Questions and predictions on a designed binder for a Bacillales luciferase domain-containing protein

What does a small protein have to offer a tyrosine that sits in a loop between a methionine and a proline? That tyrosine is the most distinctive residue of a site on the luciferase domain-containing protein from Bacillales, the target here. The binder is a helical miniprotein of 91 residues. Every structure and every binding effect described here is computed, not measured.

Target sequence (possibly one domain of the full protein): MTGSGGTALTEELLTWDGVTKHPHRYGGIEFQLNGKEIGHLHGNRLFDLLSPKSERDRWIEEGKARPHHMYPDSNWVSVYLNSEQDVTHAVEIARYKFERMQE

Starting binder sequence: SDEKILKKIKKIYKYLKEKSFGEIVKERNKEKLFKFIARIGRLISKASKSGNKEIRKEAKKLLKIFNKFLRFVRKAGYSEEFLDNLYGEIA

Modelled complex:
């Protein structure tokens, strides 16, 4: 139906216990757990998330994420949400971080 | 206005291009450096979304040298946490 990438990602993440949605700068949406950011959307097609360097490097090597769209030297990664598989990758990456944040 | 945005972008570009990165860092404590970088990052983000083609072009130019500056800041010995937070403010 109207499931664009960002909408699909948002629907999934909000089913996770304790995850909330908030305004993010530049008109985006930010997902939080206990007041700490999991990641954020720019529009409906670009998901950014901060990971430790080893996780960042893994996701990039596996082809699931790209270096950040403006700051490629950072530990932030970008997932362009163009397909259902891209959303699946974003969910996997976000889930990995979400579980770490609960520890 | 477009004119004010373009003028600010060009001024910051000239500053970063002409002044040594070491001097820029040395002039500022950690908090002032964070704020300086955050303001530039926010400007670049706004300018990159402008309907004005010249502003978008100049923003890309500024982003290029800005990333060079950020690499210098990383090498200047700031912690990984500081850098992650800094990028988080402008990402």

The tyrosine is Y71 of the target. Around it lie the target's loop residues Y26, H68, H69, M70, P72, D73, S74 and N75, and its strand residues H24, R25, H40, H42, L50 and W76. In the starting design, binder residues L63, F66 and L70 on helix 4 and Y87 and I90 on helix 5 rest against Y71. Binder R71 forms a salt bridge with target D73, and the backbones of binder G88 and E89 hydrogen-bond to target R25. Each mutant below is compared with the best design so far, and replaces it only if predicted to be better.

What happens to the starting design with the swaps S45A on helix 3, L63M on helix 4 and E89D on helix 5?

Prediction: together they are predicted to destabilize the complex strongly, so the starting design stays the best design so far. S45 had touched target Y26, L63 had covered M70 and Y71, and E89 had bonded to R25 through its backbone. The model finds no placement of this mutant that it trusts, so no new contacts can be read. All three swaps are mild in character, and the contacts do not say which one matters.

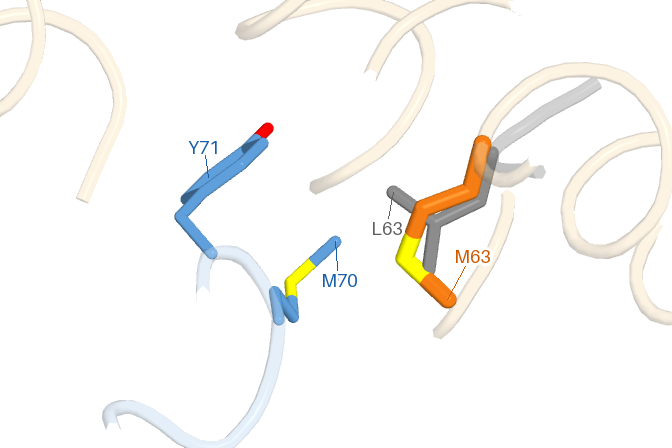
Close-up of the swap L63M near target residues M70 and Y71, with the old side chain gray, the new one orange and the target blue. Only one of the repeated predictions is pictured each time, with dashes for its possible hydrogen bonds; the description keeps to bonds found in a majority of the models.

What if the swaps are R42E on helix 3, G88F on helix 5 and A91P at the binder's last residue?

Prediction: this mutant is predicted to destabilize the complex by a large margin, and the starting design is kept. R42 had only grazed target Y26. G88 had a backbone hydrogen bond to R25, while A91 had one to H42 and also sat against H68 and W76. The new arrangement is not predicted with confidence. One plausible cause is that proline has no backbone NH to offer as a donor, but F88 and E42 arrive at the same time.

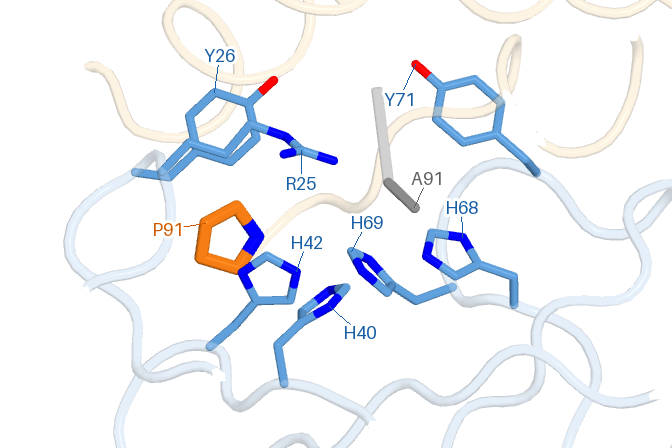
The swap A91P, with the mutant laid onto the earlier design's pose, near target residues R25, Y26, H40, H42, H68, H69 and Y71.

Does the outcome change when R42E and A91P are joined by G88M and I90F?

Prediction: R42E + G88M + I90F + A91P is predicted to destabilize the complex, plainly though not drastically, and the starting design remains in place. Here the contacts can be read. M88 gives up the backbone bond to R25 and lies against target E37, L50 and W76 instead. F90 still covers Y71, as I90 did, and P91 keeps W76 but loses H68 and H42. New contacts appear, including K49 against Y26, yet they do not seem to make up for what is lost.

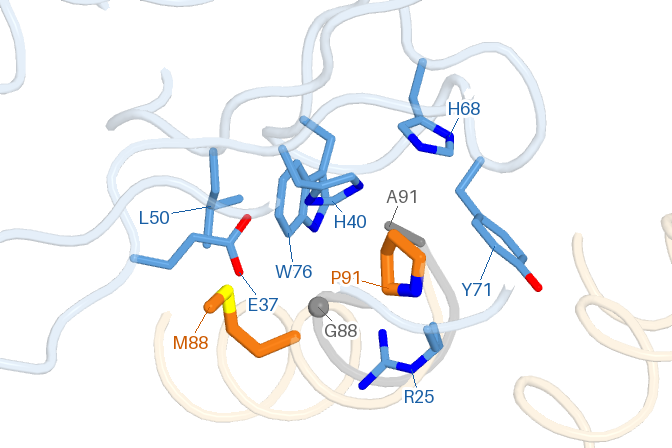
The swaps A91P and G88M near target residues R25, E37, H40, L50, H68, Y71 and W76.

What do S45T and K46F on helix 3 do in combination with G88N on helix 5?

Prediction: the trio is predicted to stabilize the complex, a plain gain, and this mutant becomes the best design so far. T45 touches M70 as well as Y26 and hydrogen-bonds to Y71. F46 lies against Y26, where K46 had no steady partner, and N88 keeps the backbone bond to R25. Some contacts disappear, among them L70 with Y71 and E80 with N75. An aromatic ring beside Y26 probably suits that spot better than a lysine, though no swap was tested alone.

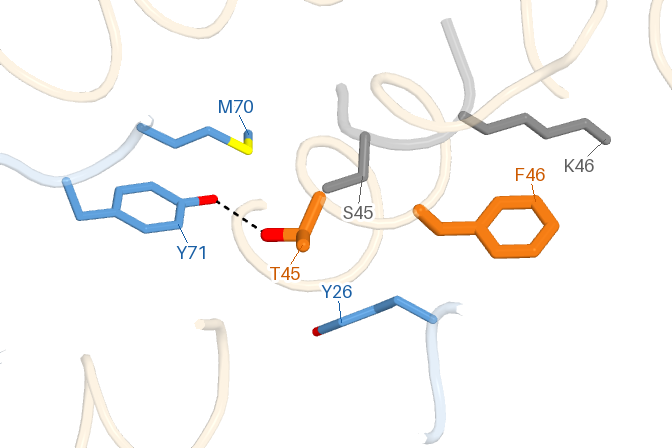
The swaps S45T and K46F near target residues Y26, M70 and Y71.

Starting now from that improved design, what follows from T45R, F46Y, R71K and N88I?

Prediction: a strong loss, since the four swaps are predicted to destabilize the complex, and they are not carried forward. R45 still touches Y26 and M70 but no longer bonds to Y71. Y46 loses its steady contact with Y26, even though it differs from F46 by a single hydroxyl. K71 keeps the salt bridge to D73, and I88 keeps the backbone bond to R25 while adding L50. The likeliest weak point is therefore helix 3, but the swaps were made together.

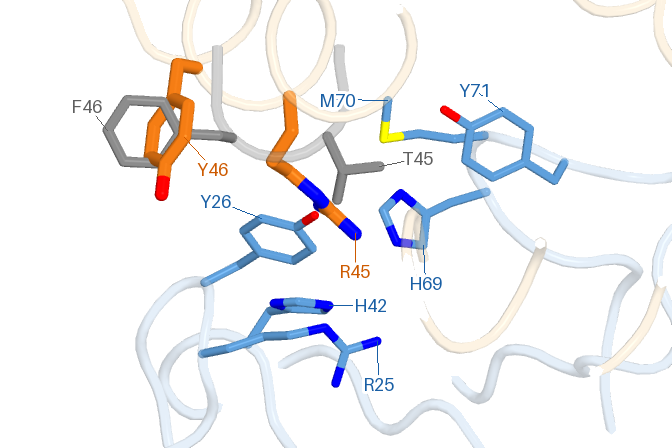
The swaps T45R and F46Y near target residues R25, Y26, H42, H69, M70 and Y71.

Can acids be placed across the interface, with T45D, L63E, F66E and A91E?

Prediction: no, by this model: the mutant is predicted to destabilize the complex severely, and the best design so far is unchanged. L63 and F66 had covered M70 and Y71, T45 had bonded to Y71, and A91 had sat against Y71 and W76. No trustworthy pose replaces them. Burying negative charge against a largely apolar surface is a probable cause, shared among four swaps.

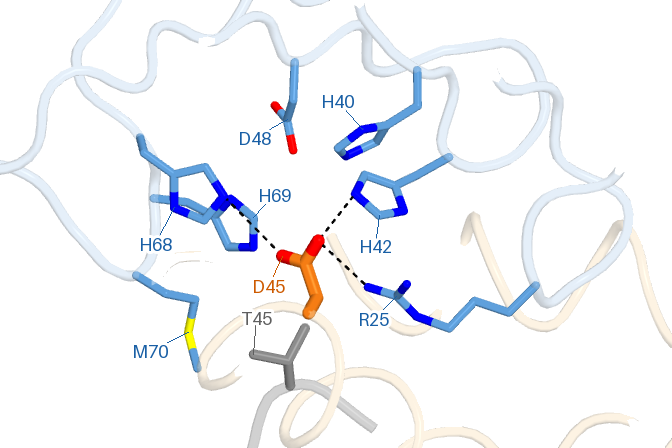
The swap T45D near target residues R25, H40, H42, D48, H68, H69 and M70.

How does the complex respond to F66K on helix 4 with N88Q and E89Q on helix 5?

Prediction: it is predicted to be destabilized to a large degree, so these swaps are dropped. F66 had rested on Y71, and N88 and E89 had each held R25 through a backbone hydrogen bond. The mutant's pose is too uncertain to compare. K66 would put a charge where an aromatic ring had met Y71, which is the most drastic change of the three and so the leading suspect.

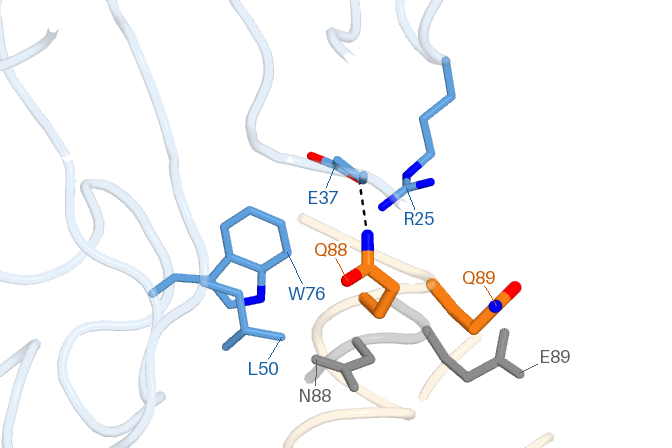
The swaps N88Q and E89Q near target residues R25, E37, L50 and W76.

What about F46I on helix 3, R74Y on helix 4 and A91E at the end of the chain?

Prediction: again the swaps are predicted to destabilize the complex strongly, and the best design so far stands. F46 had covered Y26. The R74 side chain had hydrogen-bonded to the backbone of D73, and A91 had joined a backbone bond to R25 with contact to Y71 and W76. With no dependable new pose, the loss cannot be assigned. I46 lacks the aromatic ring of F46, and E91 is both larger and charged.

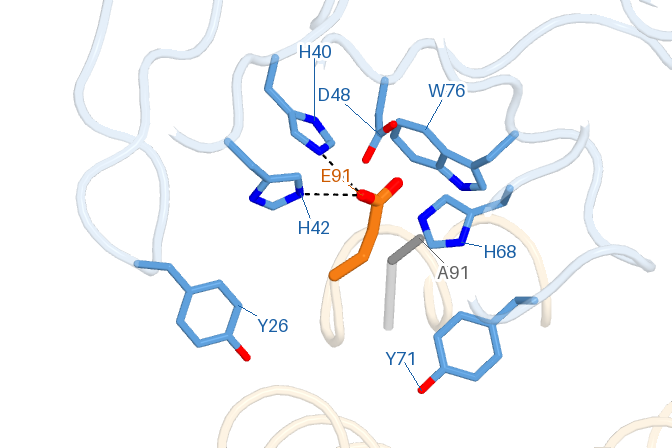
The swap A91E near target residues Y26, H40, H42, D48, H68, Y71 and W76.

Would gentler changes be tolerated: T45S, F46I, L63V and I90L?

Prediction: they are predicted to destabilize the complex, and by a wide margin, so nothing is carried forward. S45 keeps Y26 but loses M70 and the bond to Y71. I46 has no steady contact at all, V63 reaches M70 but not Y71, and L90 keeps Y71 while losing its backbone bond to Y26. Each side chain is close in character to the old one, but several are smaller, and the combined shortfall in contact probably counts.

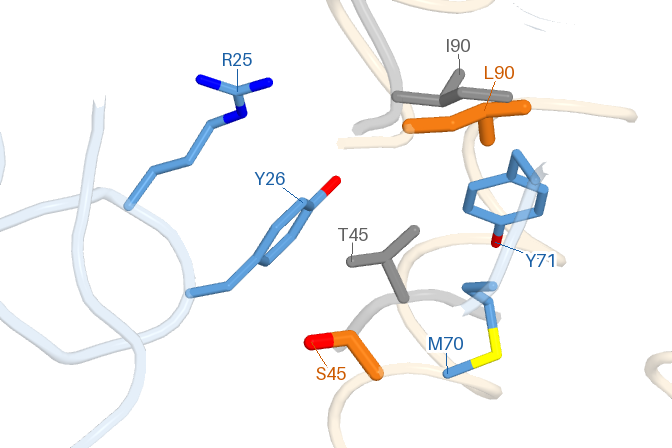
The swaps I90L and T45S near target residues R25, Y26, M70 and Y71.

What if N67Q on helix 4 is combined with E89R and A91K near the end of the binder?

Prediction: the mutant is predicted to destabilize the complex heavily, leaving the best design so far as it was. The side chain of N67 had hydrogen-bonded to the backbone of M70, and E89 and A91 had both bonded to R25 through their backbones. The model offers no firm pose in return. Two new positive charges near R25 would be expected to repel it, though Q67 may contribute too.

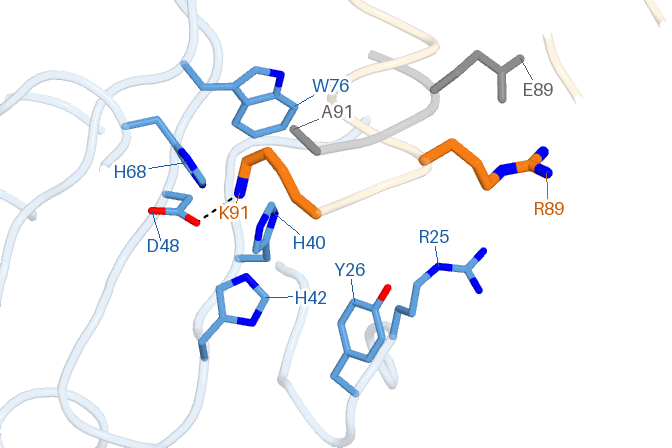
The swaps A91K and E89R near target residues R25, Y26, H40, H42, D48, H68 and W76.

How do K49L on helix 3 and Y87S + E89K on helix 5 fare?

Prediction: poorly, because the mutant is predicted to destabilize the complex by a large amount; it is set aside. Y87 had lain against Y71, D73 and S74, and S87 keeps only a hydrogen bond to W76. L49 still meets Y26 but not H42, while K89 retains its backbone bond to R25. Loss of the broad tyrosine ring is the clearest change in the contacts, and so a reasonable but unproven explanation.

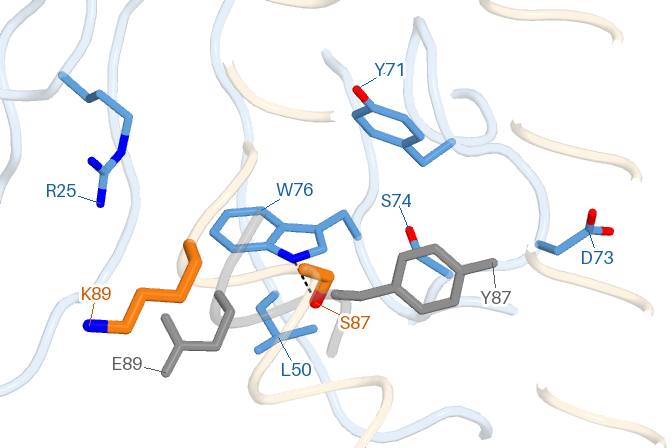
The swaps Y87S and E89K near target residues R25, L50, Y71, D73, S74 and W76.

Can a large aromatic residue at the chain's end help, in A91F with S48P and N67T?

Prediction: not in this company, as the mutant is predicted to destabilize the complex strongly and the best design so far remains. F91 does gain ground, touching H40, H68, Y71 and W76. But P48 loses M70, T67 loses the side-chain bond to the backbone of M70, and the T45 bond to Y71 disappears. Proline within a helix is generally disruptive, which may explain the losses on helix 3.

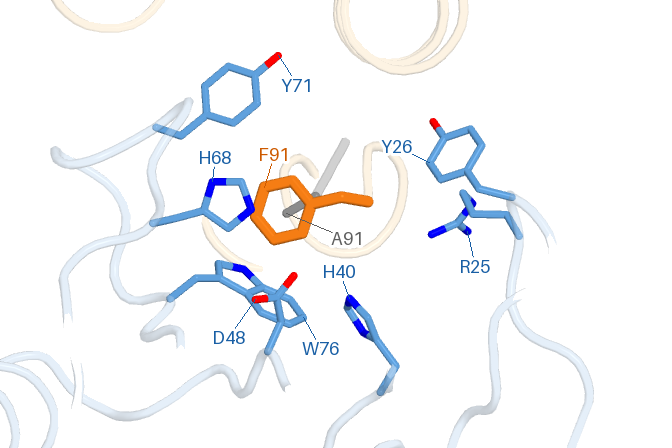
The swap A91F near target residues R25, Y26, H40, D48, H68, Y71 and W76.

What do T45R, E89F and I90K do together?

Prediction: the three swaps are predicted to destabilize the complex to a large extent, and none is kept. T45 had met Y26 and M70 and bonded to Y71. I90 had covered Y71 and bonded to Y26 through its backbone, and E89 had bonded to R25 in the same way. No reliable pose emerges for the mutant. K90 would set a charged chain in an apolar contact with Y71, a likely but not isolated cause.

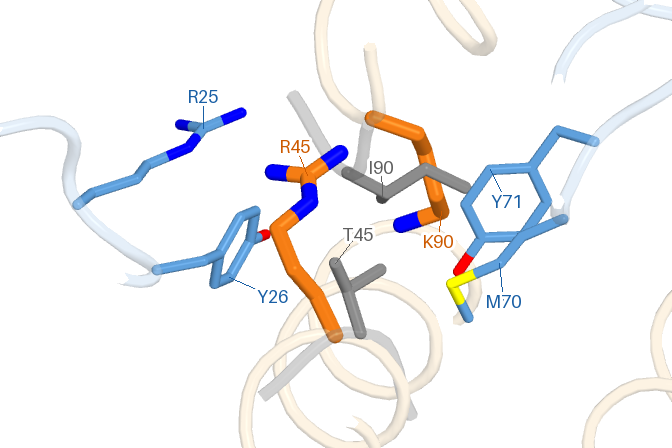
The swaps T45R and I90K, with the mutant laid onto the earlier design's pose, near target residues R25, Y26, M70 and Y71.

Is the interface sensitive to F46L, K49M, R71E and Y87F?

Prediction: yes, plainly, for the mutant is predicted to destabilize the complex, though less than many others; the best design so far holds. L46 still covers Y26 and M49 still touches H42. F87 keeps Y71 and S74 but loses D73 and the backbone bond to W76. Most telling, R71 had formed a salt bridge with D73, and E71 places a negative charge near that negative residue. Repulsion there is a natural inference.

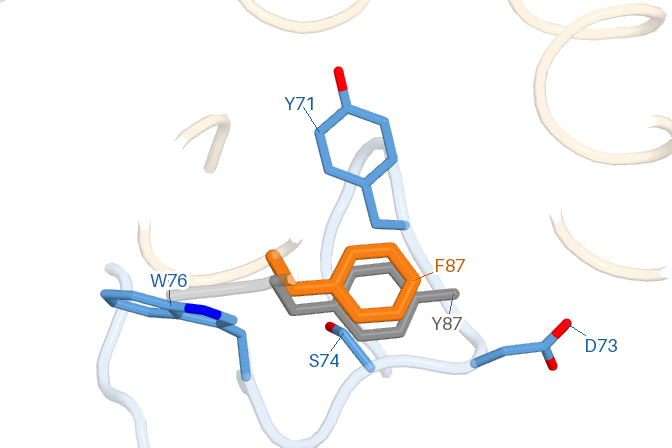
The swap Y87F near target residues Y71, D73, S74 and W76.

What if bulk and charge change at once, with I44W, D84Q, Y87R and I90W?

Prediction: the outcome is a large loss, with the mutant predicted to destabilize the complex, and the design is not updated. I44 had only light contact with M70 and Y71, whereas D84 had hydrogen-bonded to N75. Y87 and I90 had both covered Y71. The mutant has no credible pose to inspect. Two added tryptophans may simply be too large for the space, but R87 also removes an aromatic ring.

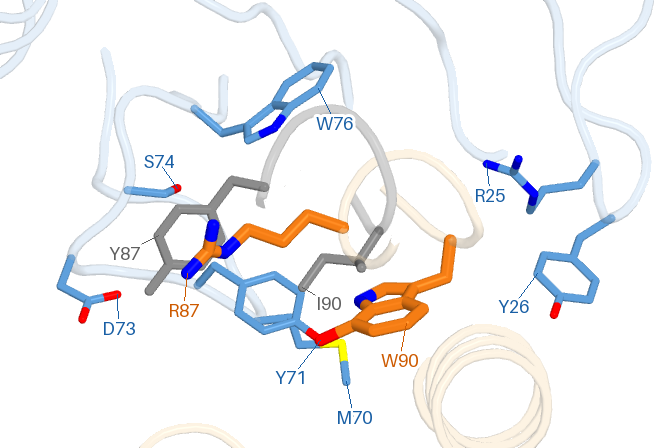
The swaps Y87R and I90W near target residues R25, Y26, M70, Y71, D73, S74 and W76.

And what of T45M, R74Y, D84I and Y87F?

Prediction: this set, too, is predicted to destabilize the complex strongly, so the best design so far is retained. Before the swaps, T45 bonded to Y71, the side chain of R74 bonded to the backbone of D73, and D84 bonded to N75. Y87 lay against Y71, D73 and S74. Afterward no confident arrangement is found. Every swap removes a polar or charged group or alters one, so lost hydrogen bonding is a fair guess.

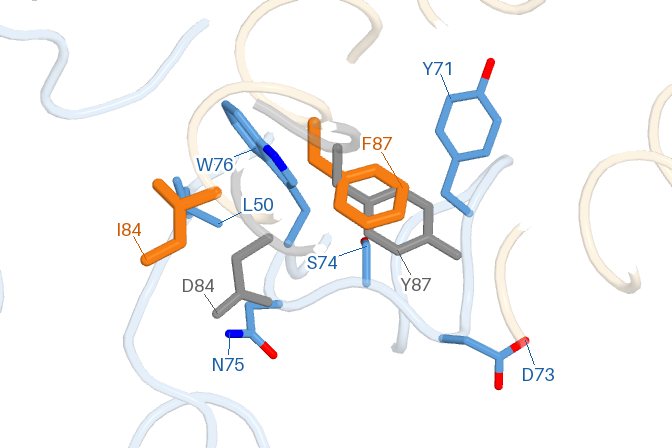
The swaps Y87F and D84I near target residues L50, Y71, D73, S74, N75 and W76.

Can swaps that do not touch the target matter, such as A38V and L43F on helix 3, F69L on helix 4 and E80D on helix 5?

Prediction: they can, since the mutant is predicted to stabilize the complex, a plain improvement, and it becomes the best design so far. None of the four positions has a steady contact with the target before or after. N88 gains a hydrogen bond to W76, A91 loses Y71, and R42 comes near the like-charged R25. These shifts hardly explain the gain. Changed packing inside the binder is possible, but the contacts cannot show it.

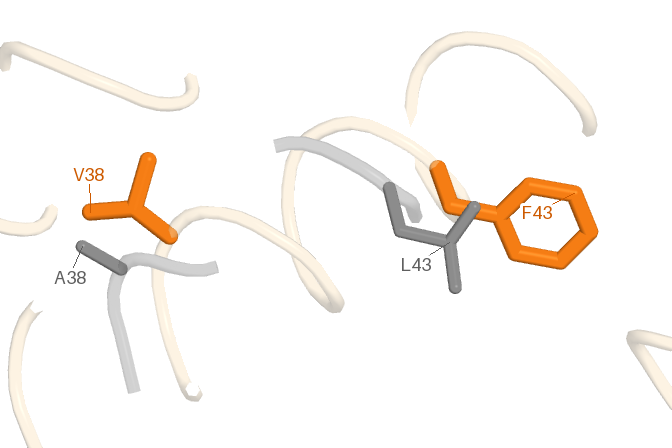
The swaps A38V and L43F, with no target residue close enough to be drawn.

From this newer design, what is the effect of R74L, D84E and E89N?

Prediction: almost none; the mutant is predicted neither to stabilize nor to destabilize the complex noticeably, and the best design so far stays. R74 had only brushed D73, and L74 has no steady contact. E84 stays at the edge of N75, as D84 did. N89 loses the backbone bond to R25 and keeps only slight contact with R25 and Y26. The acidic side chain at 89 therefore seems dispensable in this setting.

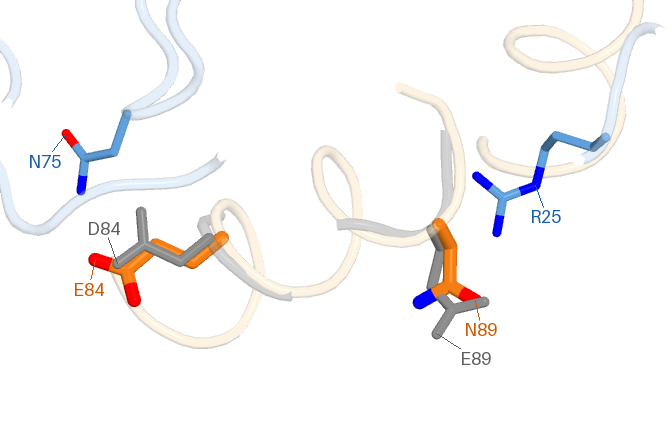
The swaps E89N and D84E near target residues R25 and N75.

The overall best is thus the mutant that adds A38V, L43F, F69L and E80D to S45T, K46F and G88N. Compared with the starting design, it is predicted to stabilize the complex by a large margin, and its modelled interface is confident.

Final binder sequence: SDEKILKKIKKIYKYLKEKSFGEIVKERNKEKLFKFIVRIGRFITFASKSGNKEIRKEAKKLLKIFNKLLRFVRKAGYSDEFLDNLYNEIA

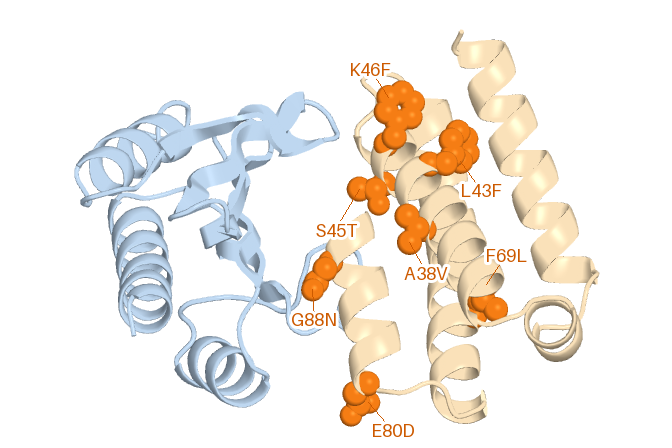
The whole final complex, with the target pale blue, the binder pale orange, and the side chains that differ from the start as orange spheres.

What does this target want from a binder? The predictions favor a mostly apolar cover for M70 and Y71, built from L63, F66 and I90, with Y87 adding an aromatic ring. Mutants with charge at any of these positions fare badly, though always alongside other swaps. On helix 3, they favor a small T45 that can touch Y26 and M70 and bond to Y71, beside an aromatic F46 against Y26. I46 and Y46 lose that contact where it can be seen; L46 keeps it, in a mutant that is still worse.

Polar partners have their places. A positive side chain at 71 suits D73, and an acid there is best avoided. N67 suits the backbone of M70, and both replacements tried, Q and T, came in mutants predicted to be much weaker. Near R25, the backbones of N88 and E89 supply hydrogen bonds, yet the E89N result warns against treating every such bond as essential. At the last residue, a small alanine is favored: P, E, K and F all appear in losing mutants, though never alone. Finally, residues away from the target deserve attention, because swaps there accompany a predicted gain that the contacts leave unexplained.